User: A lysine ringed by antibody carboxylates stands out in this site on a LexA repressor DNA-binding domain-containing protein from Cyanophyceae. How does the antibody Fv engage it and its neighbours?

Target: MIIEFLKGDAPNFESCTRCQAETYEVVRGMLQERKRVKTSEILARLNLKSTAPYYSRLTHLQEKGYLRWGKAPTQATA

Starting Fv: VH: QVQLVQSGAEVKKPGASVKVSCKASGYTITDYYMHWVRQAPGQGLEWIGEFDAEDSKANYNEKFKSKATMTVDTSTNTAYMELSSLRSEDTAVYYCASADQYPMPSGFDYWGQGTLVTVSS VL: DIQMTQSPSSLSASVGDRVTITCSASSSVALLYWYQQKPGKAPKLLIYDTSNLESGVPSRFSGSGSGTDYTFTISSLQPEDIATYYCQQKDVGTATFGQGTKVEIK

Predicted complex (target, then binder):
Amino acid sequence: MIIEFLKGDAPNFESCTRCQAETYEVVRGMLQERKRVKTSEILARLNLKSTAPYYSRLTHLQEKGYLRWGKAPTQATA
Amino acid sequence: QVQLVQSGAEVKKPGASVKVSCKASGYTITDYYMHWVRQAPGQGLEWIGEFDAEDSKANYNEKFKSKATMTVDTSTNTAYMELSSLRSEDTAVYYCASADQYPMPSGFDYWGQGTLVTVSS
Amino acid sequence: DIQMTQSPSSLSASVGDRVTITCSASSSVALLYWYQQKPGKAPKLLIYDTSNLESGVPSRFSGSGSGTDYTFTISSLQPEDIATYYCQQKDVGTATFGQGTKVEIK
Repeated sequence: MIIEFLKGDAPNFESCTRCQAETYEVVRGMLQERKRVKTSEILARLNLKSTAPYYSRLTHLQEKGYLRWGKAPTQATA
Repeated sequence: QVQLVQSGAEVKKPGASVKVSCKASGYTITDYYMHWVRQAPGQGLEWIGEFDAEDSKANYNEKFKSKATMTVDTSTNTAYMELSSLRSEDTAVYYCASADQYPMPSGFDYWGQGTLVTVSS
Repeated sequence: DIQMTQSPSSLSASVGDRVTITCSASSSVALLYWYQQKPGKAPKLLIYDTSNLESGVPSRFSGSGSGTDYTFTISSLQPEDIATYYCQQKDVGTATFGQGTKVEIK
């Protein structure tokens, strides 16, 4: 799974909740430091016990144009 | 190409144990979670548990917590599941399946061919 | 523990028919998946995260829903779609399959 961040440095979070803005910054920061980050590590950093609020925040951020997430492109032939 | 190849069918008596293997190729087994799923004859899929080969942590379905033990040998890129104290109700096809959790969970993208374990008295 | 209940348990339809399968969760879920299992074969992931088609999956397959209620649709049933279909919820450290829906051709 891949997260593509669509905003530049220091984005304006006017349309986001505090939790959504926090999630953007935390996940972006973790992925800038490390090539691979587990879902469980992200949940721990956000003080979350399940995927539901994390998925909800990512979905809202995506709807608002802050990020896009999904599967990596499948391996091309050859 | 990613491929999961499981060990062959087993016939066991009640009270015995069995260890099913799942050899991964096309990726390093520490890169994804390994799941185990069972399917009794004519029945649906049941999730047994997941194993993170990177940190050797397991999460089991409570129903299987005292029945199944999942392990990984990273040197051979192979996952194992041991079933203990076999009963006739444990007769099923057992699948391994590989899934991503970086940075979001995926579905079970890759499946082994299944291993039939038959427990007969 | 979250229970996943599929409806119907089985159905029979003609080639070209629209087929709809529902999946009900005992409590709200975030990540829902749909699998196809043909007789004698391992399951195959068709749809991830409610509505996203896996690569190579025909566009006649679709998924929708939120919260506790989810729907899987085959817009025009084909002979090769004879299979059992399973929904699945997944969260960190847990996963639950629905009981399955067997689809047959009349």

Expert: That lysine is K38, in a loop. Heavy CDR-H3 lies across M1, T39, Y54, Y55 and W69, while the light chain meets T51, Y55 and K71. Antibody residues are marked heavy or light and numbered sequentially along each chain; unmarked residues are the target's. All structures are modelled, and every effect on binding comes from a computed interface score, not an experiment. Each mutant is compared with the baseline, the best design so far.

User: What does heavy D100S+Q101P do? Heavy D100 hydrogen-bonds to M1's backbone, and heavy Q101's backbone to T39.

Expert: Predicted affinity is lower. Proline keeps the T39 bonds, but serine only grazes M1, perhaps too short to replace the aspartate's bond.

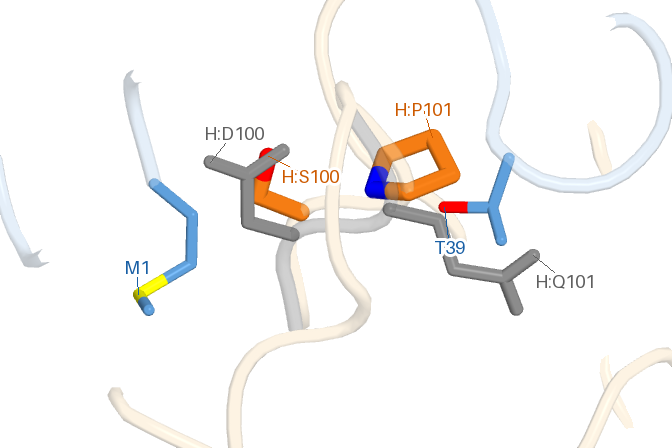
Heavy D100S+Q101P near M1 and T39, with old side chains gray, new ones orange and target residues blue. Throughout, dashed lines are the polar contacts of just the one model drawn; the text follows the consensus of the predictions, so the two can differ.

User: And heavy D109G with light S55D+D91Q? Heavy D109 pairs with K71, light S55 has no stable contact, and light D91 touches S50 and hydrogen-bonds to T51.

Expert: It scores far below the baseline, with no reliable pose. Removing two interface carboxylates may be responsible.

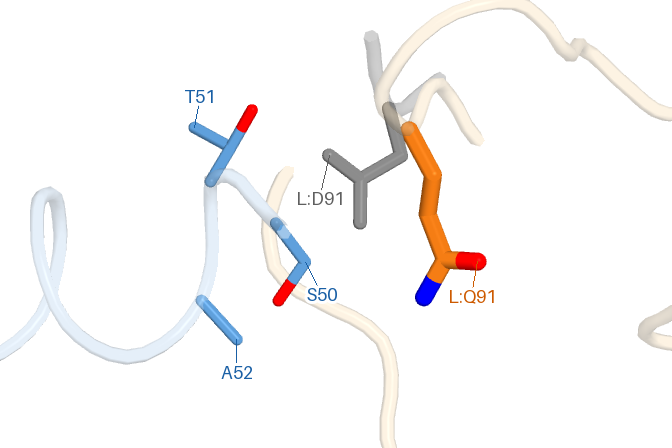
Light D91Q near S50, T51 and A52, overlaid on the earlier pose.

User: Heavy Y33 skims K38 and S40, and heavy D100 bonds to M1. How about heavy Y33D+D100E?

Expert: Predicted binding is reduced. Glutamate preserves the M1 bond, the new aspartate finds no partner, and heavy P105 leaves T51. Simply adding an acid near K38 apparently does not guarantee a salt bridge.

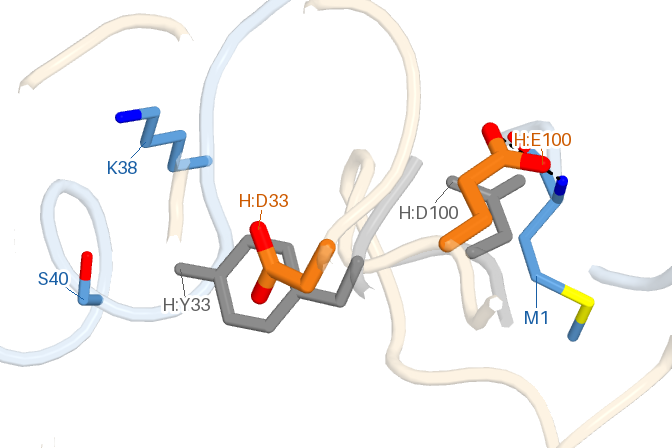
Heavy Y33D+D100E with M1, K38 and S40.

User: Heavy D55W+D109F replaces salt bridges to K38 and K71 with aromatics. What happens?

Expert: This mutant is inferior by the score, and its placement is uncertain. Neither ring can balance a lysine's charge, a plausible cause.

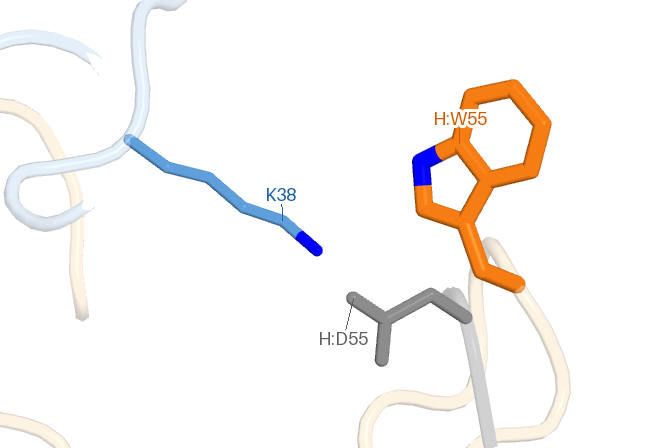
Heavy D55W beside K38.

User: What about heavy D100E+M104F with light V92A? Besides heavy D100's bond to M1, heavy M104 nestles among M1, Y54, Y55, L58 and W69, and light V92 touches L43.

Expert: Predicted affinity is far lower, and no dependable pose emerges. A rigid ring may fit poorly where methionine bends, though the other replacements could contribute.

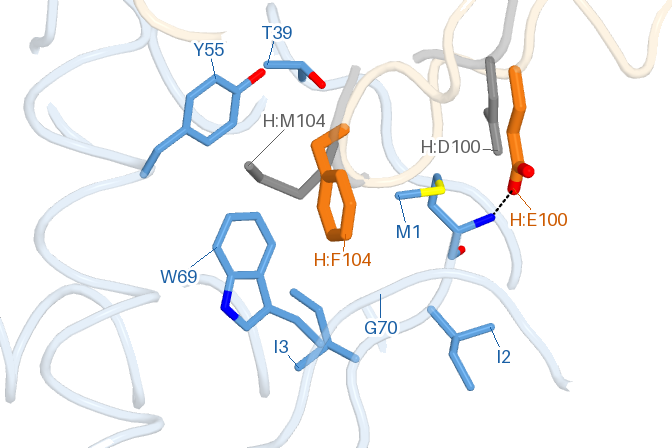
Heavy D100E+M104F near M1, T39, Y55 and W69.

User: Heavy D100 and heavy S106 both contact M1, and light A30 meets A52 and Y55. How does heavy D100L+S106Q with light A30T fare?

Expert: Predicted binding is greatly reduced. Without a trustworthy pose, I can only suggest that leucine forfeits the M1 hydrogen bond and the larger residues crowd the interface.

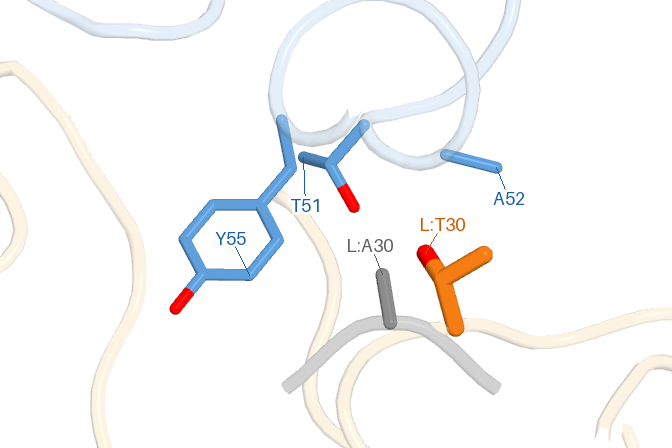
Light A30T near T51, A52 and Y55.

User: And heavy D31W+Y102K? Heavy D31 salt-bridges R36; heavy Y102 lies along R36, V37 and K38, its backbone bonded to M1.

Expert: The pair scores far below the baseline and has no convincing pose. Removing an acid and adding a lysine beside R36 and K38 probably creates repulsion.

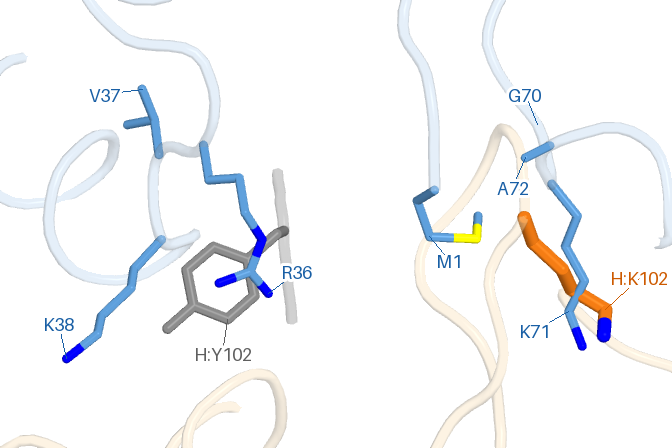
Heavy Y102K near R36, V37 and K38, overlaid on the earlier pose.

User: Heavy M104T with light V92T puts threonine into the hydrophobic patch around Y55 and against L43. What follows?

Expert: Predicted affinity is lower. Heavy T104 retains Y54 and W69 but loses M1, Y55, L58 and the backbone bond to T39, while light T92 only brushes L43 and T51. Threonine seems too short and polar for this patch.

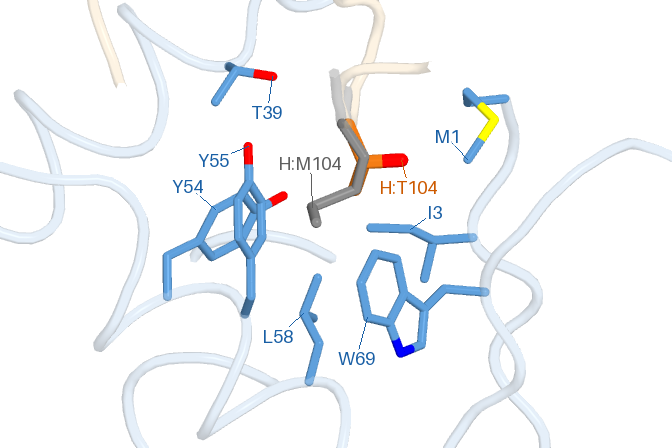
Heavy M104T among M1, Y54, Y55, L58 and W69.

User: What of heavy E54D+P103V+G107A? Heavy E54 pairs with K38, heavy P103 rests on M1 and I3 with backbone bonds to T39 and Y54, and heavy G107 has no lasting contact.

Expert: Predicted binding is improved, making this the baseline. Heavy D54 now packs against K38 as well as pairing with it. Heavy V103 adds contact with the target's L31 and a backbone bond to V37, plausibly because valine has the amide hydrogen that proline lacks. Heavy A107 stays clear of the target.

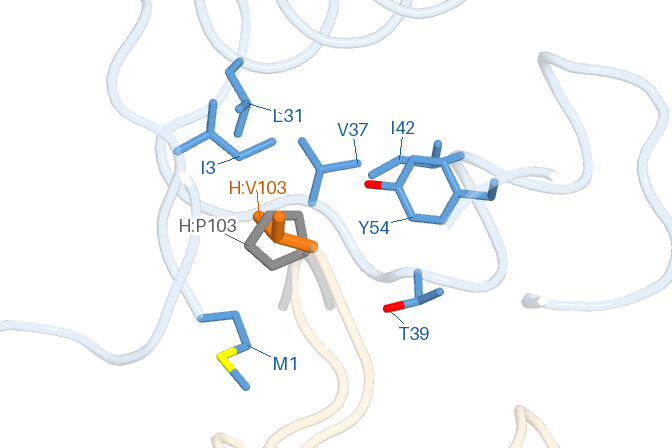
Heavy P103V near M1, I3, L31, V37, T39 and Y54 of the target.

User: Heavy Y102 still lines R36 to K38, and heavy D109 pairs with K71. Does heavy Y102R+D109E suit them?

Expert: It is far inferior by the score, with no reliable pose. Glutamate conserves the charge, so arginine beside R36 and K38 is the likelier problem.

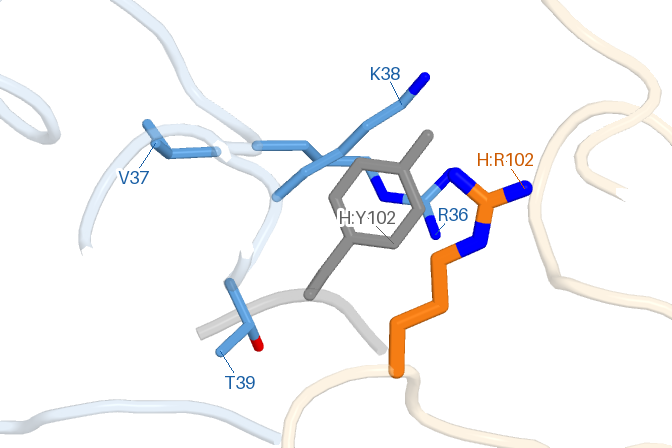
Heavy Y102R near R36, V37 and K38, overlaid on the earlier pose.

User: Heavy D54E+V103P restores the original residues against K38 and by M1, I3 and V37. What then?

Expert: Predicted affinity is much lower. The K38 salt bridge survives, but the packing on K38 and the target's L31 goes, as does the V37 bond. Since heavy A107 remains, the earlier gain probably depends on heavy D54, heavy V103 or both.

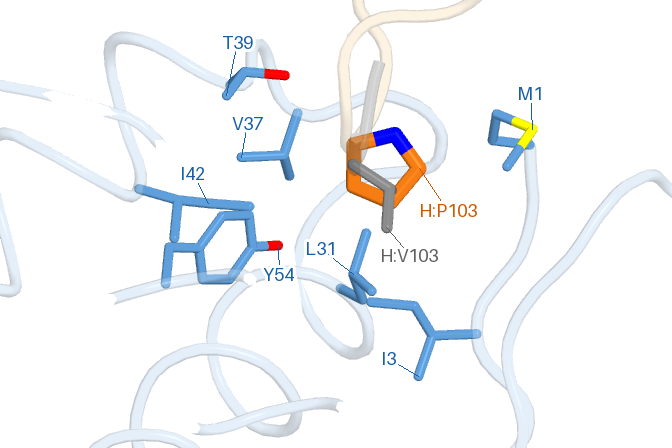
Heavy V103P near M1, I3, V37 and T39.

User: Heavy Y33N with light Y48G removes a tyrosine grazing K38 and S40, and a framework tyrosine resting on K71. How does it compare?

Expert: It scores above the baseline and replaces it. Neither new residue holds a target contact; heavy Q101 gains K38, and heavy M104 loses L58. These shifts do not clearly explain the gain.

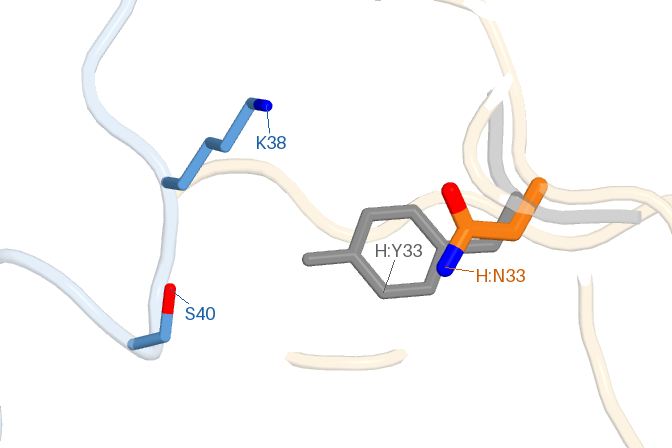
Heavy Y33N near K38 and S40.

User: Heavy D55 and light E54 form salt bridges with K38 and K71. What about heavy D55P with light E54R?

Expert: Predicted binding is sharply reduced. Proline hardly reaches K38, heavy D54 trades its salt bridge for a backbone hydrogen bond, and arginine puts positive charge against K71. Both lysines likely suffer from poorer charge pairing.

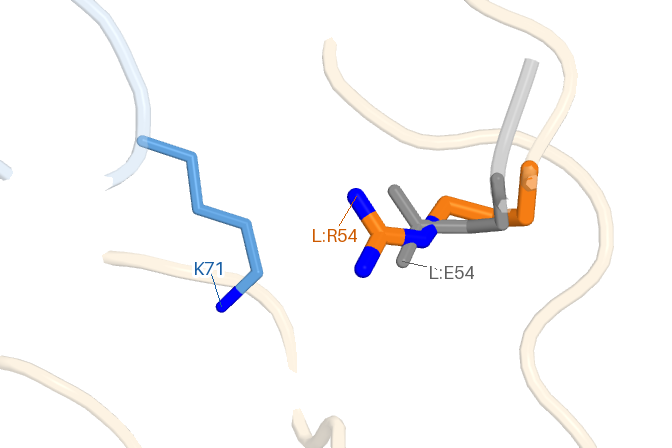
Light E54R beside K71.

User: And heavy D54Y with light V29Q+E54Q? The acids pair with K38 and K71, and light V29 skims A52.

Expert: This mutant is far inferior by the score. Light Q29 gains hydrogen bonds to S50 and A52, but heavy Y54 lies on R36 and light Q54 scarcely meets K71. The new bonds apparently cannot offset the lost salt bridges.

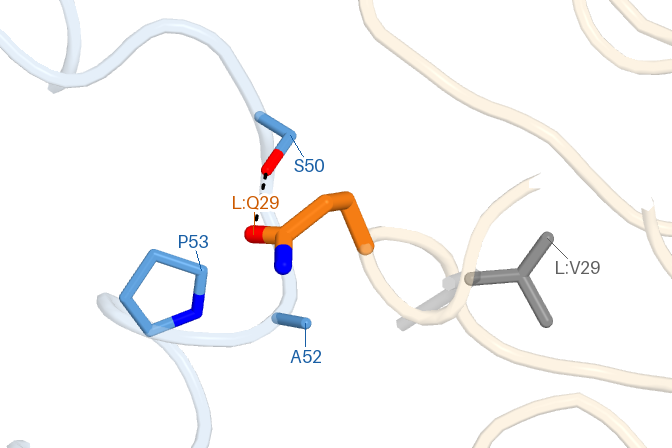
Light V29Q near S50, A52 and P53, with the old binder overlaid on the new pose.

User: Heavy S56 has no regular contact, while heavy M104 touches M1, Y54, Y55 and W69 and bonds to T39. Is heavy S56G+M104I tolerated?

Expert: Predicted affinity is lower. Glycine makes no contact either; isoleucine reaches L58 but loses Y54 and the T39 bond. Hydrophobicity alone seems insufficient, and methionine's unbranched flexibility may matter.

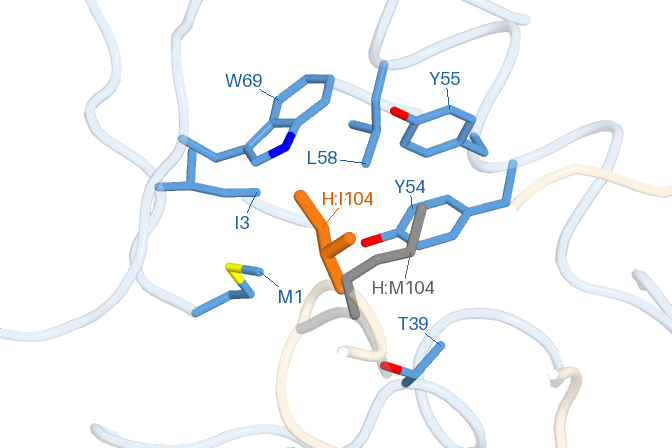
Heavy M104I among M1, T39, Y54, Y55, L58 and W69.

User: Heavy V103M with light D91E lengthens side chains lying against M1 and I3, and against S50 and T51. What results?

Expert: It scores below the baseline. Glutamate keeps its contacts, and methionine adds packing on the target's L31, V37 and I42. However, its backbone bond to T39 disappears, as does heavy D31's to R36, suggesting that the extra bulk shifts the loop.

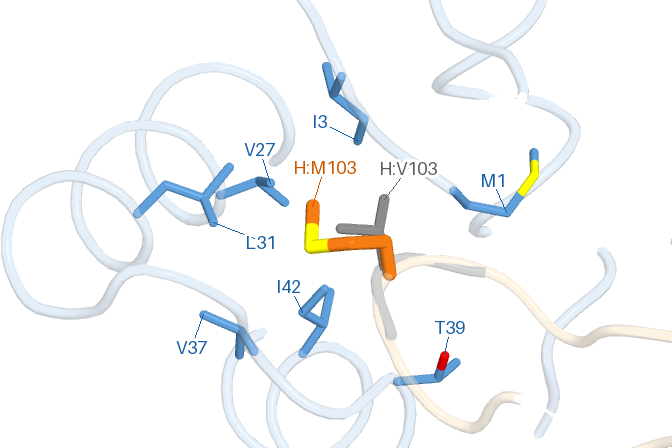
Heavy V103M near the target's M1, I3, L31, V37, T39 and I42.

User: What about heavy Q101R+Y102I? Heavy Q101 touches K38 and bonds to T39, and heavy Y102 covers R36 to K38.

Expert: Predicted binding is greatly reduced, and the pose is unresolved. Positive charge near K38 and loss of the broad aromatic ring are both plausible causes.

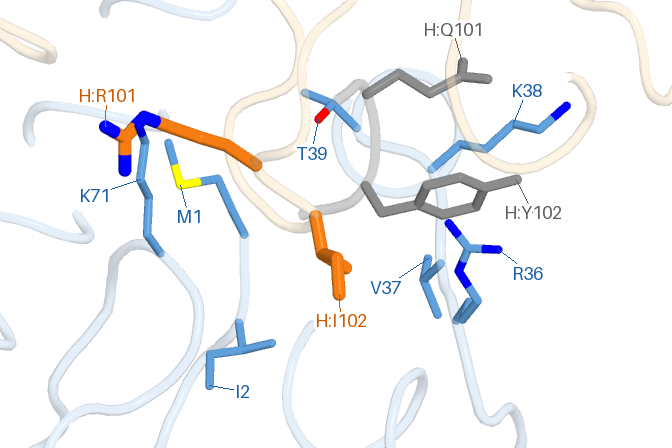
Heavy Q101R+Y102I near R36, K38 and T39, overlaid on the earlier pose.

User: Light K90 just brushes T51, and light T94 has no stable contact. How does light K90N+T94S do?

Expert: Predicted affinity is higher, so it becomes the baseline. Neither new residue contacts the target steadily. Heavy M104 gains T51, while heavy D31's backbone bond to R36 and heavy Q101's packing on K38 vanish. The contacts leave the gain unexplained.

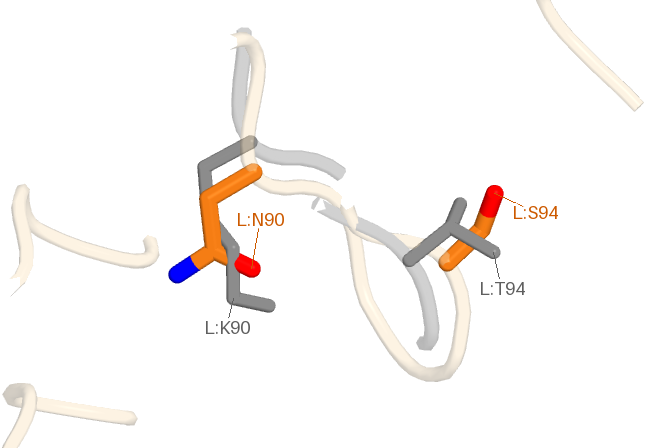
Light K90N+T94S, with no target residue close enough to draw.

User: Which design is best overall, and what does this target want?

Expert: The best carries heavy Y33N+E54D+P103V+G107A and light Y48G+K90N+T94S. It scores far above the start, with a confidently predicted interface.

Final Fv: VH: QVQLVQSGAEVKKPGASVKVSCKASGYTITDYNMHWVRQAPGQGLEWIGEFDADDSKANYNEKFKSKATMTVDTSTNTAYMELSSLRSEDTAVYYCASADQYVMPSAFDYWGQGTLVTVSS VL: DIQMTQSPSSLSASVGDRVTITCSASSSVALLYWYQQKPGKAPKLLIGDTSNLESGVPSRFSGSGSGTDYTFTISSLQPEDIATYYCQQNDVGSATFGQGTKVEIK

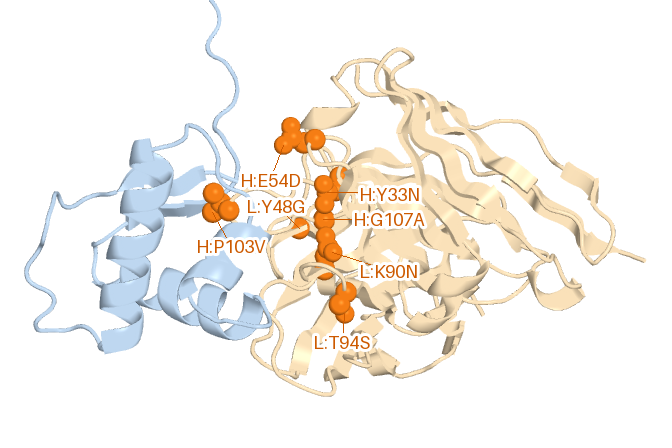
The final complex, target pale blue and binder pale orange, with changed side chains as orange spheres.

The predictions favor acids facing the basic residues: heavy D31 at R36, heavy D52, D54 and D55 around K38, and light E54 at K71. They favor a CDR-H3 whose backbone bonds to V37, T39 and Y54, with aromatic heavy Y102, compact heavy V103 and flexible, hydrophobic heavy M104. Short carboxylates at heavy D100 and light D91 supply hydrogen bonds to M1 and T51, while light V92 covers L43.

They disfavor positive charge near R36, K38 or K71, loss of the acids around K38, and branched or aromatic replacements for heavy M104. Because every mutant combines replacements, these preferences for individual positions remain inferences.